# Side-chain changes in a nanobody against a MORN repeat protein

One lysine stood out on the target, a MORN repeat protein from Flavobacteriaceae. It projected from a strand into a run of aspartates in the nanobody's CDR2, forming salt bridges with them. Every structure and outcome here was computed, and none was measured.

The target sequence: MKFVVFISILFFVSCKINRTNKGIAVGKWKYVSGTTSERLVITGKYDRKGREKGVWKYYRNDTLFRSEKYFYPYSADVLFHKNGKVSEIGKSFTSQNKWTKTGTWYYFNEHEKLTDSITFEN

The starting nanobody: DVQLVESGGGLVQAGGSLRLSCAASGFTFSNNNMYWGRQAPGKGREWVSFIDDDGSQTAYASSVKGRFTISRDNAKNTLYLQMNNLKPEDTALYYCAKRDNDYGTPDDDSWGQGTQVTVSS

Residues were numbered sequentially along each chain, without an antibody numbering scheme. Each variant was compared with its parent, the best design up to that point.

## Arg99Lys

We began in CDR3 with Arg99Lys, which was expected to reduce affinity. The arginine had formed a salt bridge with target Glu88, and the lysine variant could not be placed reliably. Since lysine kept the charge, arginine's reach or its broad guanidinium group may have mattered.

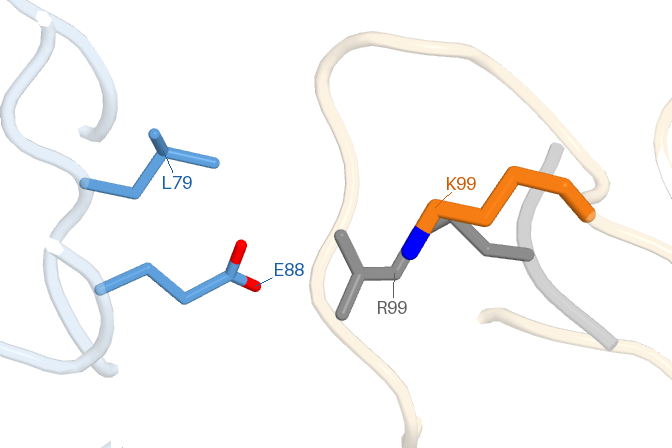
Arg99Lys is shown near target Leu79 and Glu88, with the old side chain gray, the new one orange and target residues blue. Here and below, any dashes link polar atoms that lie close in one sampled model; only those that persist from model to model count as bonds in the text.

## Tyr103Met and Asp107Leu

With Tyr103Met and Asp107Leu together, computed binding went down. In CDR3, Tyr103 had rested against target Leu40 and Ile42, while Asp107 had hydrogen-bonded to target His81 and the backbone of Lys82. Leucine's side chain could not supply such bonds, but the variant's position was uncertain and neither change could be blamed alone.

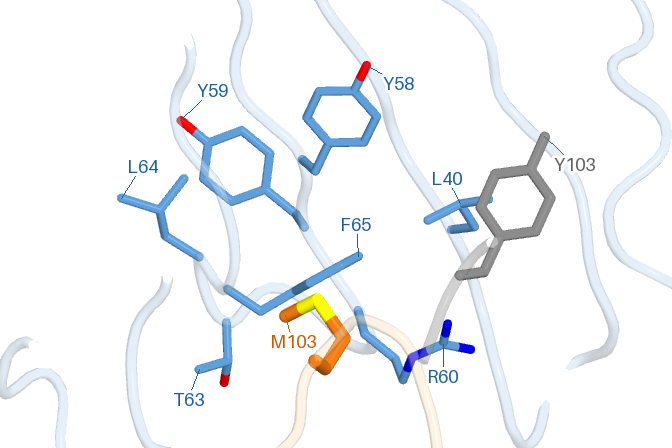
Tyr103Met is overlaid on the parent's pose near target Leu40, Tyr58, Arg60 and Phe65.

## Asn31Glu

Asn31Glu, in CDR1, came out behind in the prediction. The asparagine had no lasting contact with the target, yet glutamate left the binding mode unresolved. The contacts did not explain this result.

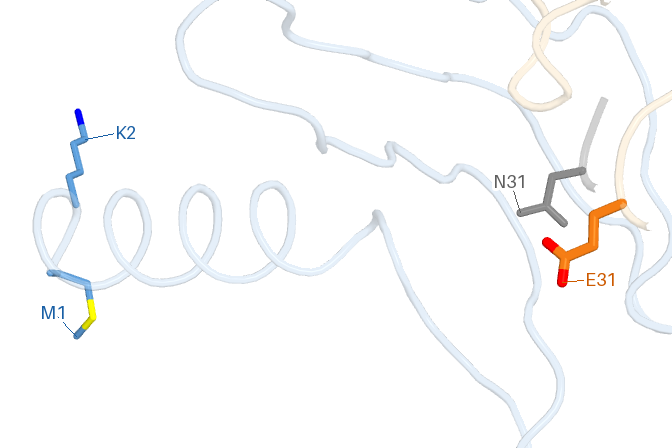
Asn31Glu appears with target Met1 and Lys2.

## Arg99Ser and Tyr103Arg

Pairing Arg99Ser with Tyr103Arg was predicted to be damaging. Serine could not replace the salt bridge to target Glu88, and arginine brought charge to a position that had faced target Leu40 and Ile42. Either could have contributed, and no dependable structure emerged.

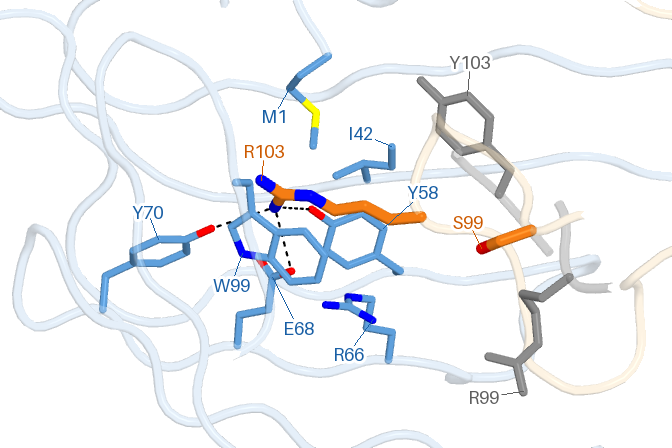
Arg99Ser and Tyr103Arg are drawn with target residues including Ile42, Tyr58, Glu68 and Trp99.

## Asp102Tyr

The modelled interface improved with Asp102Tyr in CDR3. The aspartate had only grazed target Lys2, whereas tyrosine lay against target Trp99. That aromatic contact may have outweighed losses in the framework, where Trp47 gave up its contact with target Tyr107 and its backbone hydrogen bond to target Asp116. This variant became the parent.

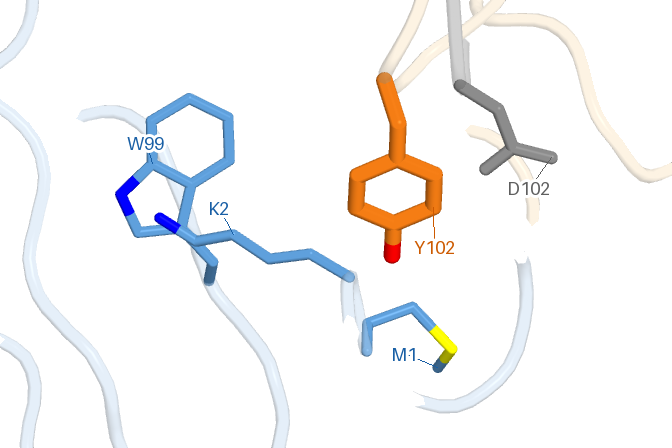
Asp102Tyr is shown with target Met1, Lys2 and Trp99.

## Arg99Leu

Computed binding fell sharply with Arg99Leu. Leucine offered neither charge nor side-chain hydrogen bonds to target Glu88, and the nanobody found no convincing placement. Together with the lysine result, this suggested a specific preference for arginine.

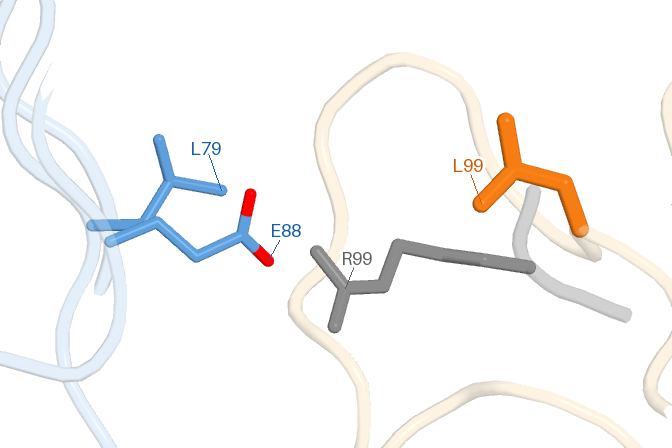
Arg99Leu appears beside target Leu79 and Glu88.

## Thr105Gly and Asp107Val

The CDR3 changes Thr105Gly and Asp107Val were expected to reduce affinity greatly. Glycine removed the side chain that had touched target Phe65, and valine removed the carboxylate beside target His81 and Lys82. The resulting complex was uncertain, and the two effects could not be separated.

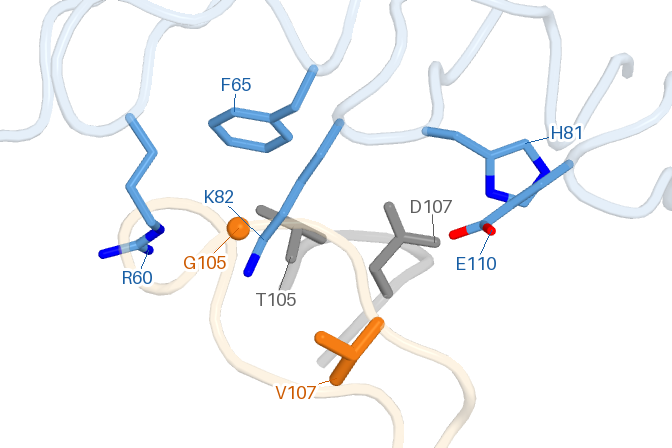
Thr105Gly and Asp107Val are superimposed on the parent's pose near target Phe65, His81 and Lys82.

## Tyr102Ser and Asp107Trp

The variant carrying Tyr102Ser and Asp107Trp came out far behind in the prediction. It lacked the ring that had met target Trp99, and it put a bulky indole where aspartate had bonded to target His81 and Lys82. Both were plausible costs, though no trustworthy pose supported either explanation.

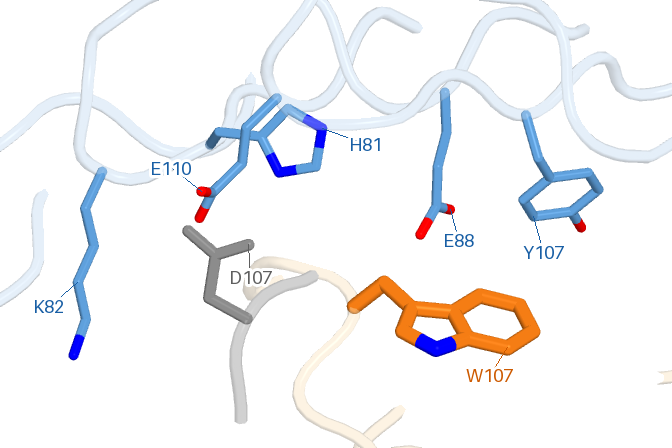
Asp107Trp is laid onto the parent's pose near target His81, Lys82 and Glu110.

## Gly104Lys

With Gly104Lys, the modelled interface deteriorated severely. This CDR3 glycine had only brushed target Phe65 and Leu79, and the lysine variant had no well-defined pose. Perhaps the long side chain lacked room, or the loop needed a backbone shape that glycine adopted more easily.

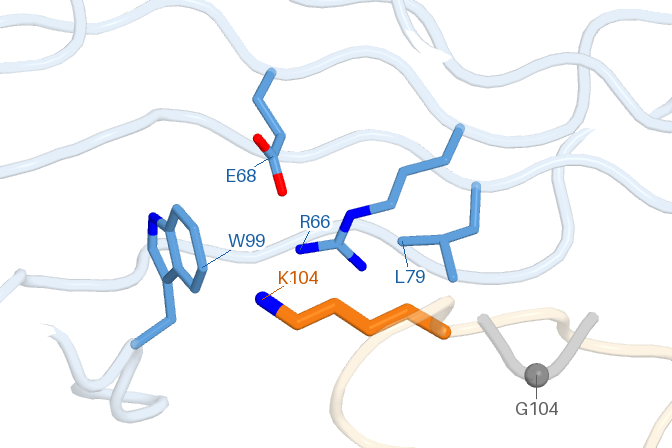
Gly104Lys is drawn with target Arg66, Glu68, Leu79 and Trp99.

## Ala59Gly

Ala59Gly, in CDR2, was predicted to be advantageous. Alanine had pressed against target Phe120, while glycine merely skimmed target Ile118, Thr119 and Phe120. Elsewhere, binder Tyr35 gained a hydrogen bond to target Lys101, and binder Glu46 and Trp47 settled against target Asp116 and Tyr107, respectively. Removing a methyl group may have let the surrounding surface fit better. The change was carried forward.

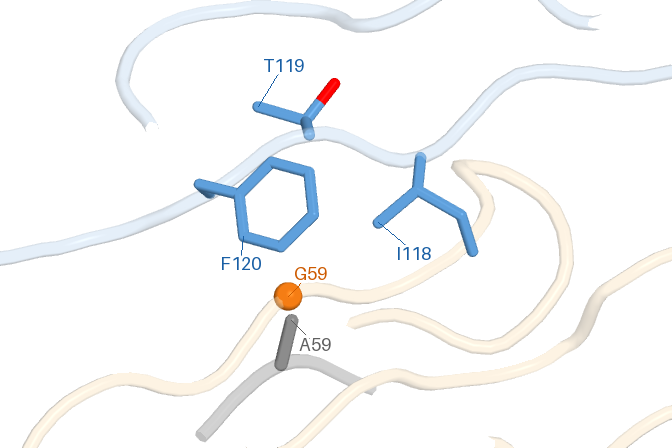
Ala59Gly is shown beside target Ile118, Thr119 and Phe120.

## Asp107Thr

Asp107Thr alone sent computed binding steeply down. The parent's hydrogen bonds to target His81 and the Lys82 backbone gave way to an unresolved complex. Even a small polar replacement did not serve, which pointed to the carboxylate itself and fitted the earlier paired changes at this position.

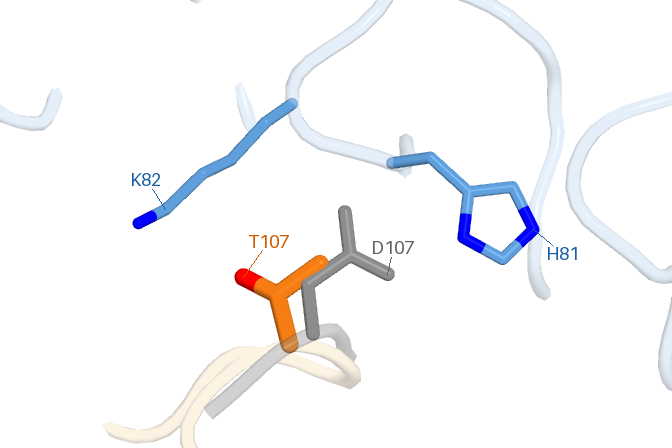
Asp107Thr appears with target His81 and Lys82.

## Tyr35Ile and Tyr102Phe

Combining Tyr35Ile in CDR1 with Tyr102Phe in CDR3 was expected to reduce affinity. Isoleucine lost the hydrogen bond to target Lys101, and binder Glu46 went from packing against target Asp116 to sitting near it as a like charge. Position 102 had no steady contact in either this parent or the variant. Suspicion therefore fell on position 35, although it was not tested alone.

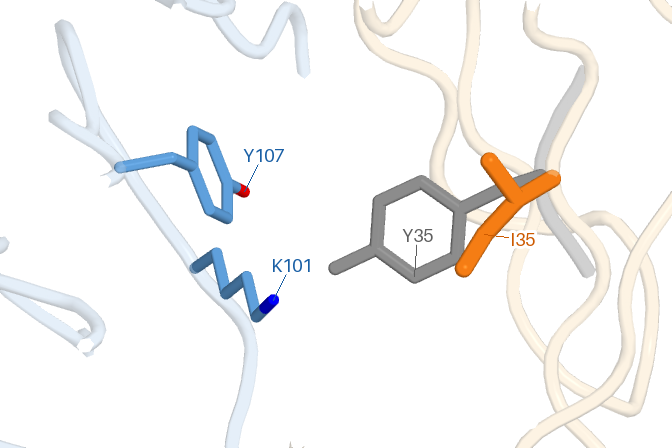
Tyr35Ile is drawn with target Lys101 and Tyr107.

## Asn101Ala

Asn101Ala, in CDR3, came out ahead in the prediction and became the parent. Neither asparagine nor alanine consistently touched the target, so the contacts offered no explanation. An effect on loop shape was one possibility.

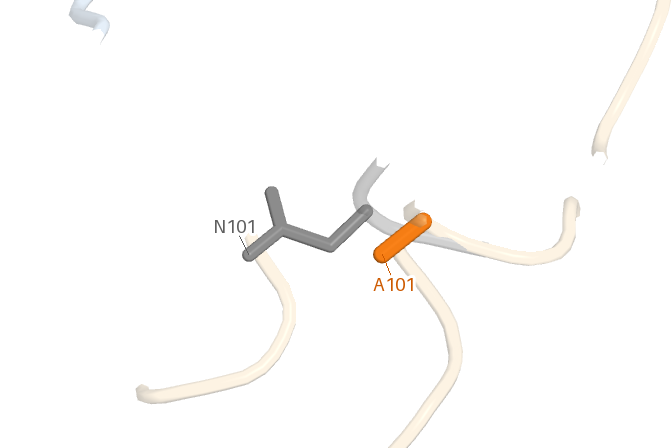
Asn101Ala is shown with no target residue close enough to draw.

## Gly59Ala

Restoring the methyl group with Gly59Ala made the modelled interface deteriorate. Alanine met target Phe120 again, and the pose shifted. Some contacts appeared, including binder Tyr103 against target Ile42, but binder Trp47, Ser56 and Gln57 lost their respective contacts with target Tyr107, Lys98 and Thr100. Here too, a side chain seemed to disturb the wider fit, and glycine stayed.

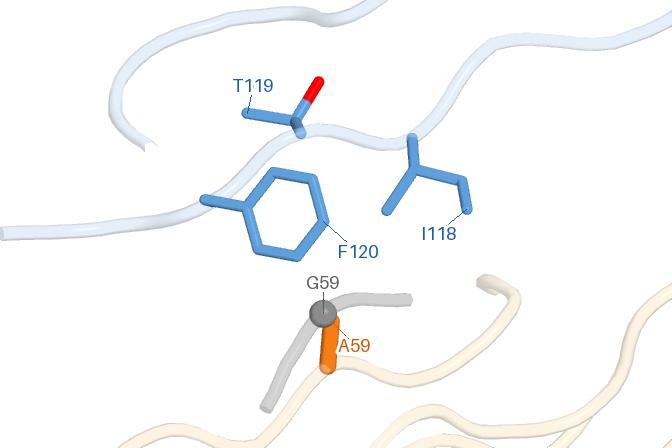
Gly59Ala appears beside target Ile118, Thr119 and Phe120.

## Thr105Ala and Asp108Glu

Together, Thr105Ala and Asp108Glu in CDR3 were expected to enhance affinity. Alanine kept threonine's contact with target Phe65 but not with target Arg60. Glutamate retained the salt bridge to Arg60, lost the one to target Lys82 and approached the like charge of target Glu38. Meanwhile, binder Tyr103 gained contact with target Ile42. This mixed picture did not clearly explain the gain or credit either change, and both were carried forward.

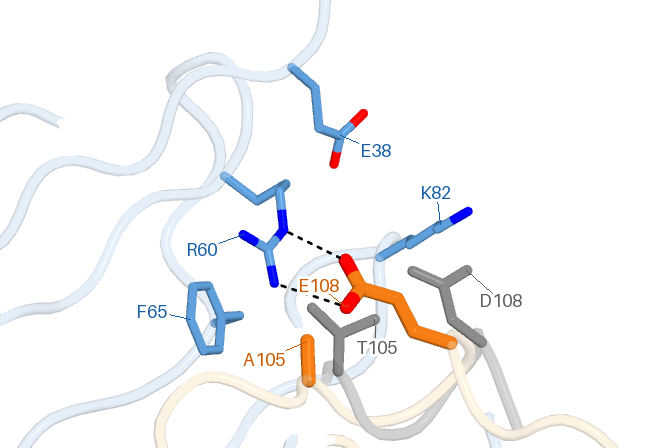
Thr105Ala and Asp108Glu are shown with target Glu38, Arg60, Phe65 and Lys82.

## Tyr103Ser

Tyr103Ser was predicted to be tolerated, ranking about level with the parent, which was retained. Serine lost contact with target Ile42 but still touched target Leu40 and kept the backbone hydrogen bond to target Arg60. The aromatic ring thus seemed dispensable in this setting.

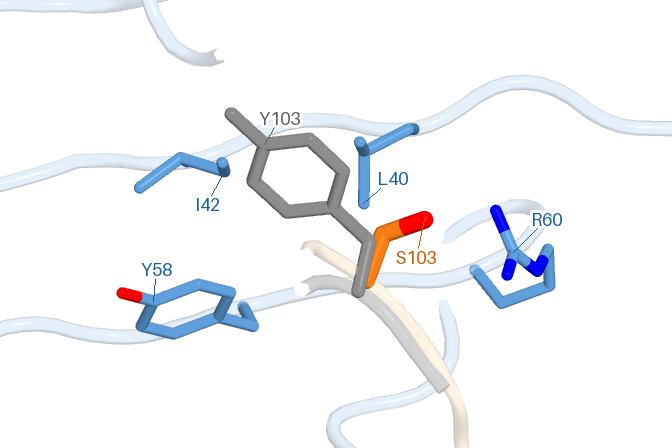
Tyr103Ser is drawn with target Leu40, Ile42, Tyr58 and Arg60.

## The design with Ala59Gly, Asn101Ala, Asp102Tyr, Thr105Ala and Asp108Glu

The best design overall carried these five changes and came out far ahead of the start in the prediction.

Its sequence: DVQLVESGGGLVQAGGSLRLSCAASGFTFSNNNMYWGRQAPGKGREWVSFIDDDGSQTGYASSVKGRFTISRDNAKNTLYLQMNNLKPEDTALYYCAKRDAYYGAPDEDSWGQGTQVTVSS

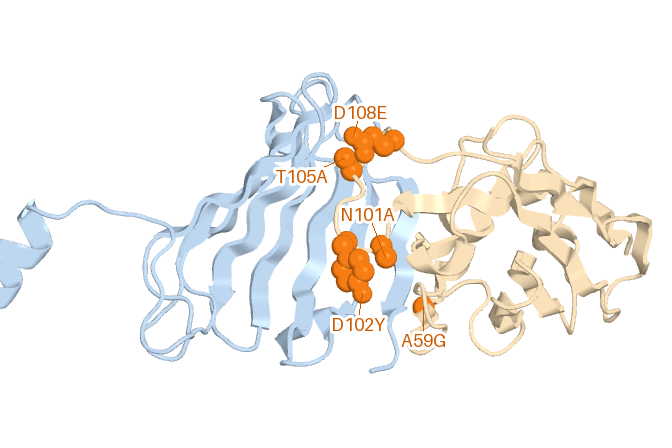
The whole final complex is shown with the target pale blue, the binder pale orange and the side chains that differ from the start as orange spheres.

So what did this target want? The predictions most clearly favored binder Arg99 opposite target Glu88, and binder Asp107 beside target His81 and Lys82. They also favored glycine at binder positions 59 and 104, alanine at 101, tyrosine over aspartate at 102, and Ala105 paired with Glu108. Position 103 accepted tyrosine or serine, while the case for Tyr35 was only suggestive.

The rest of the modelled interface leaned on residues that were never varied. Binder Asp52, Asp53 and Asp54 surrounded target Lys98, the lysine we began with, and binder Lys65 paired with target Glu121. Binder Trp47 covered target Tyr107 and Ile118, while binder Phe50 and Gln57 lay against target Phe120.

The predictions argued against glutamate at binder position 31, against adding side chains at 59 or 104, and above all against replacing Arg99 or Asp107, even with a residue of similar charge or size.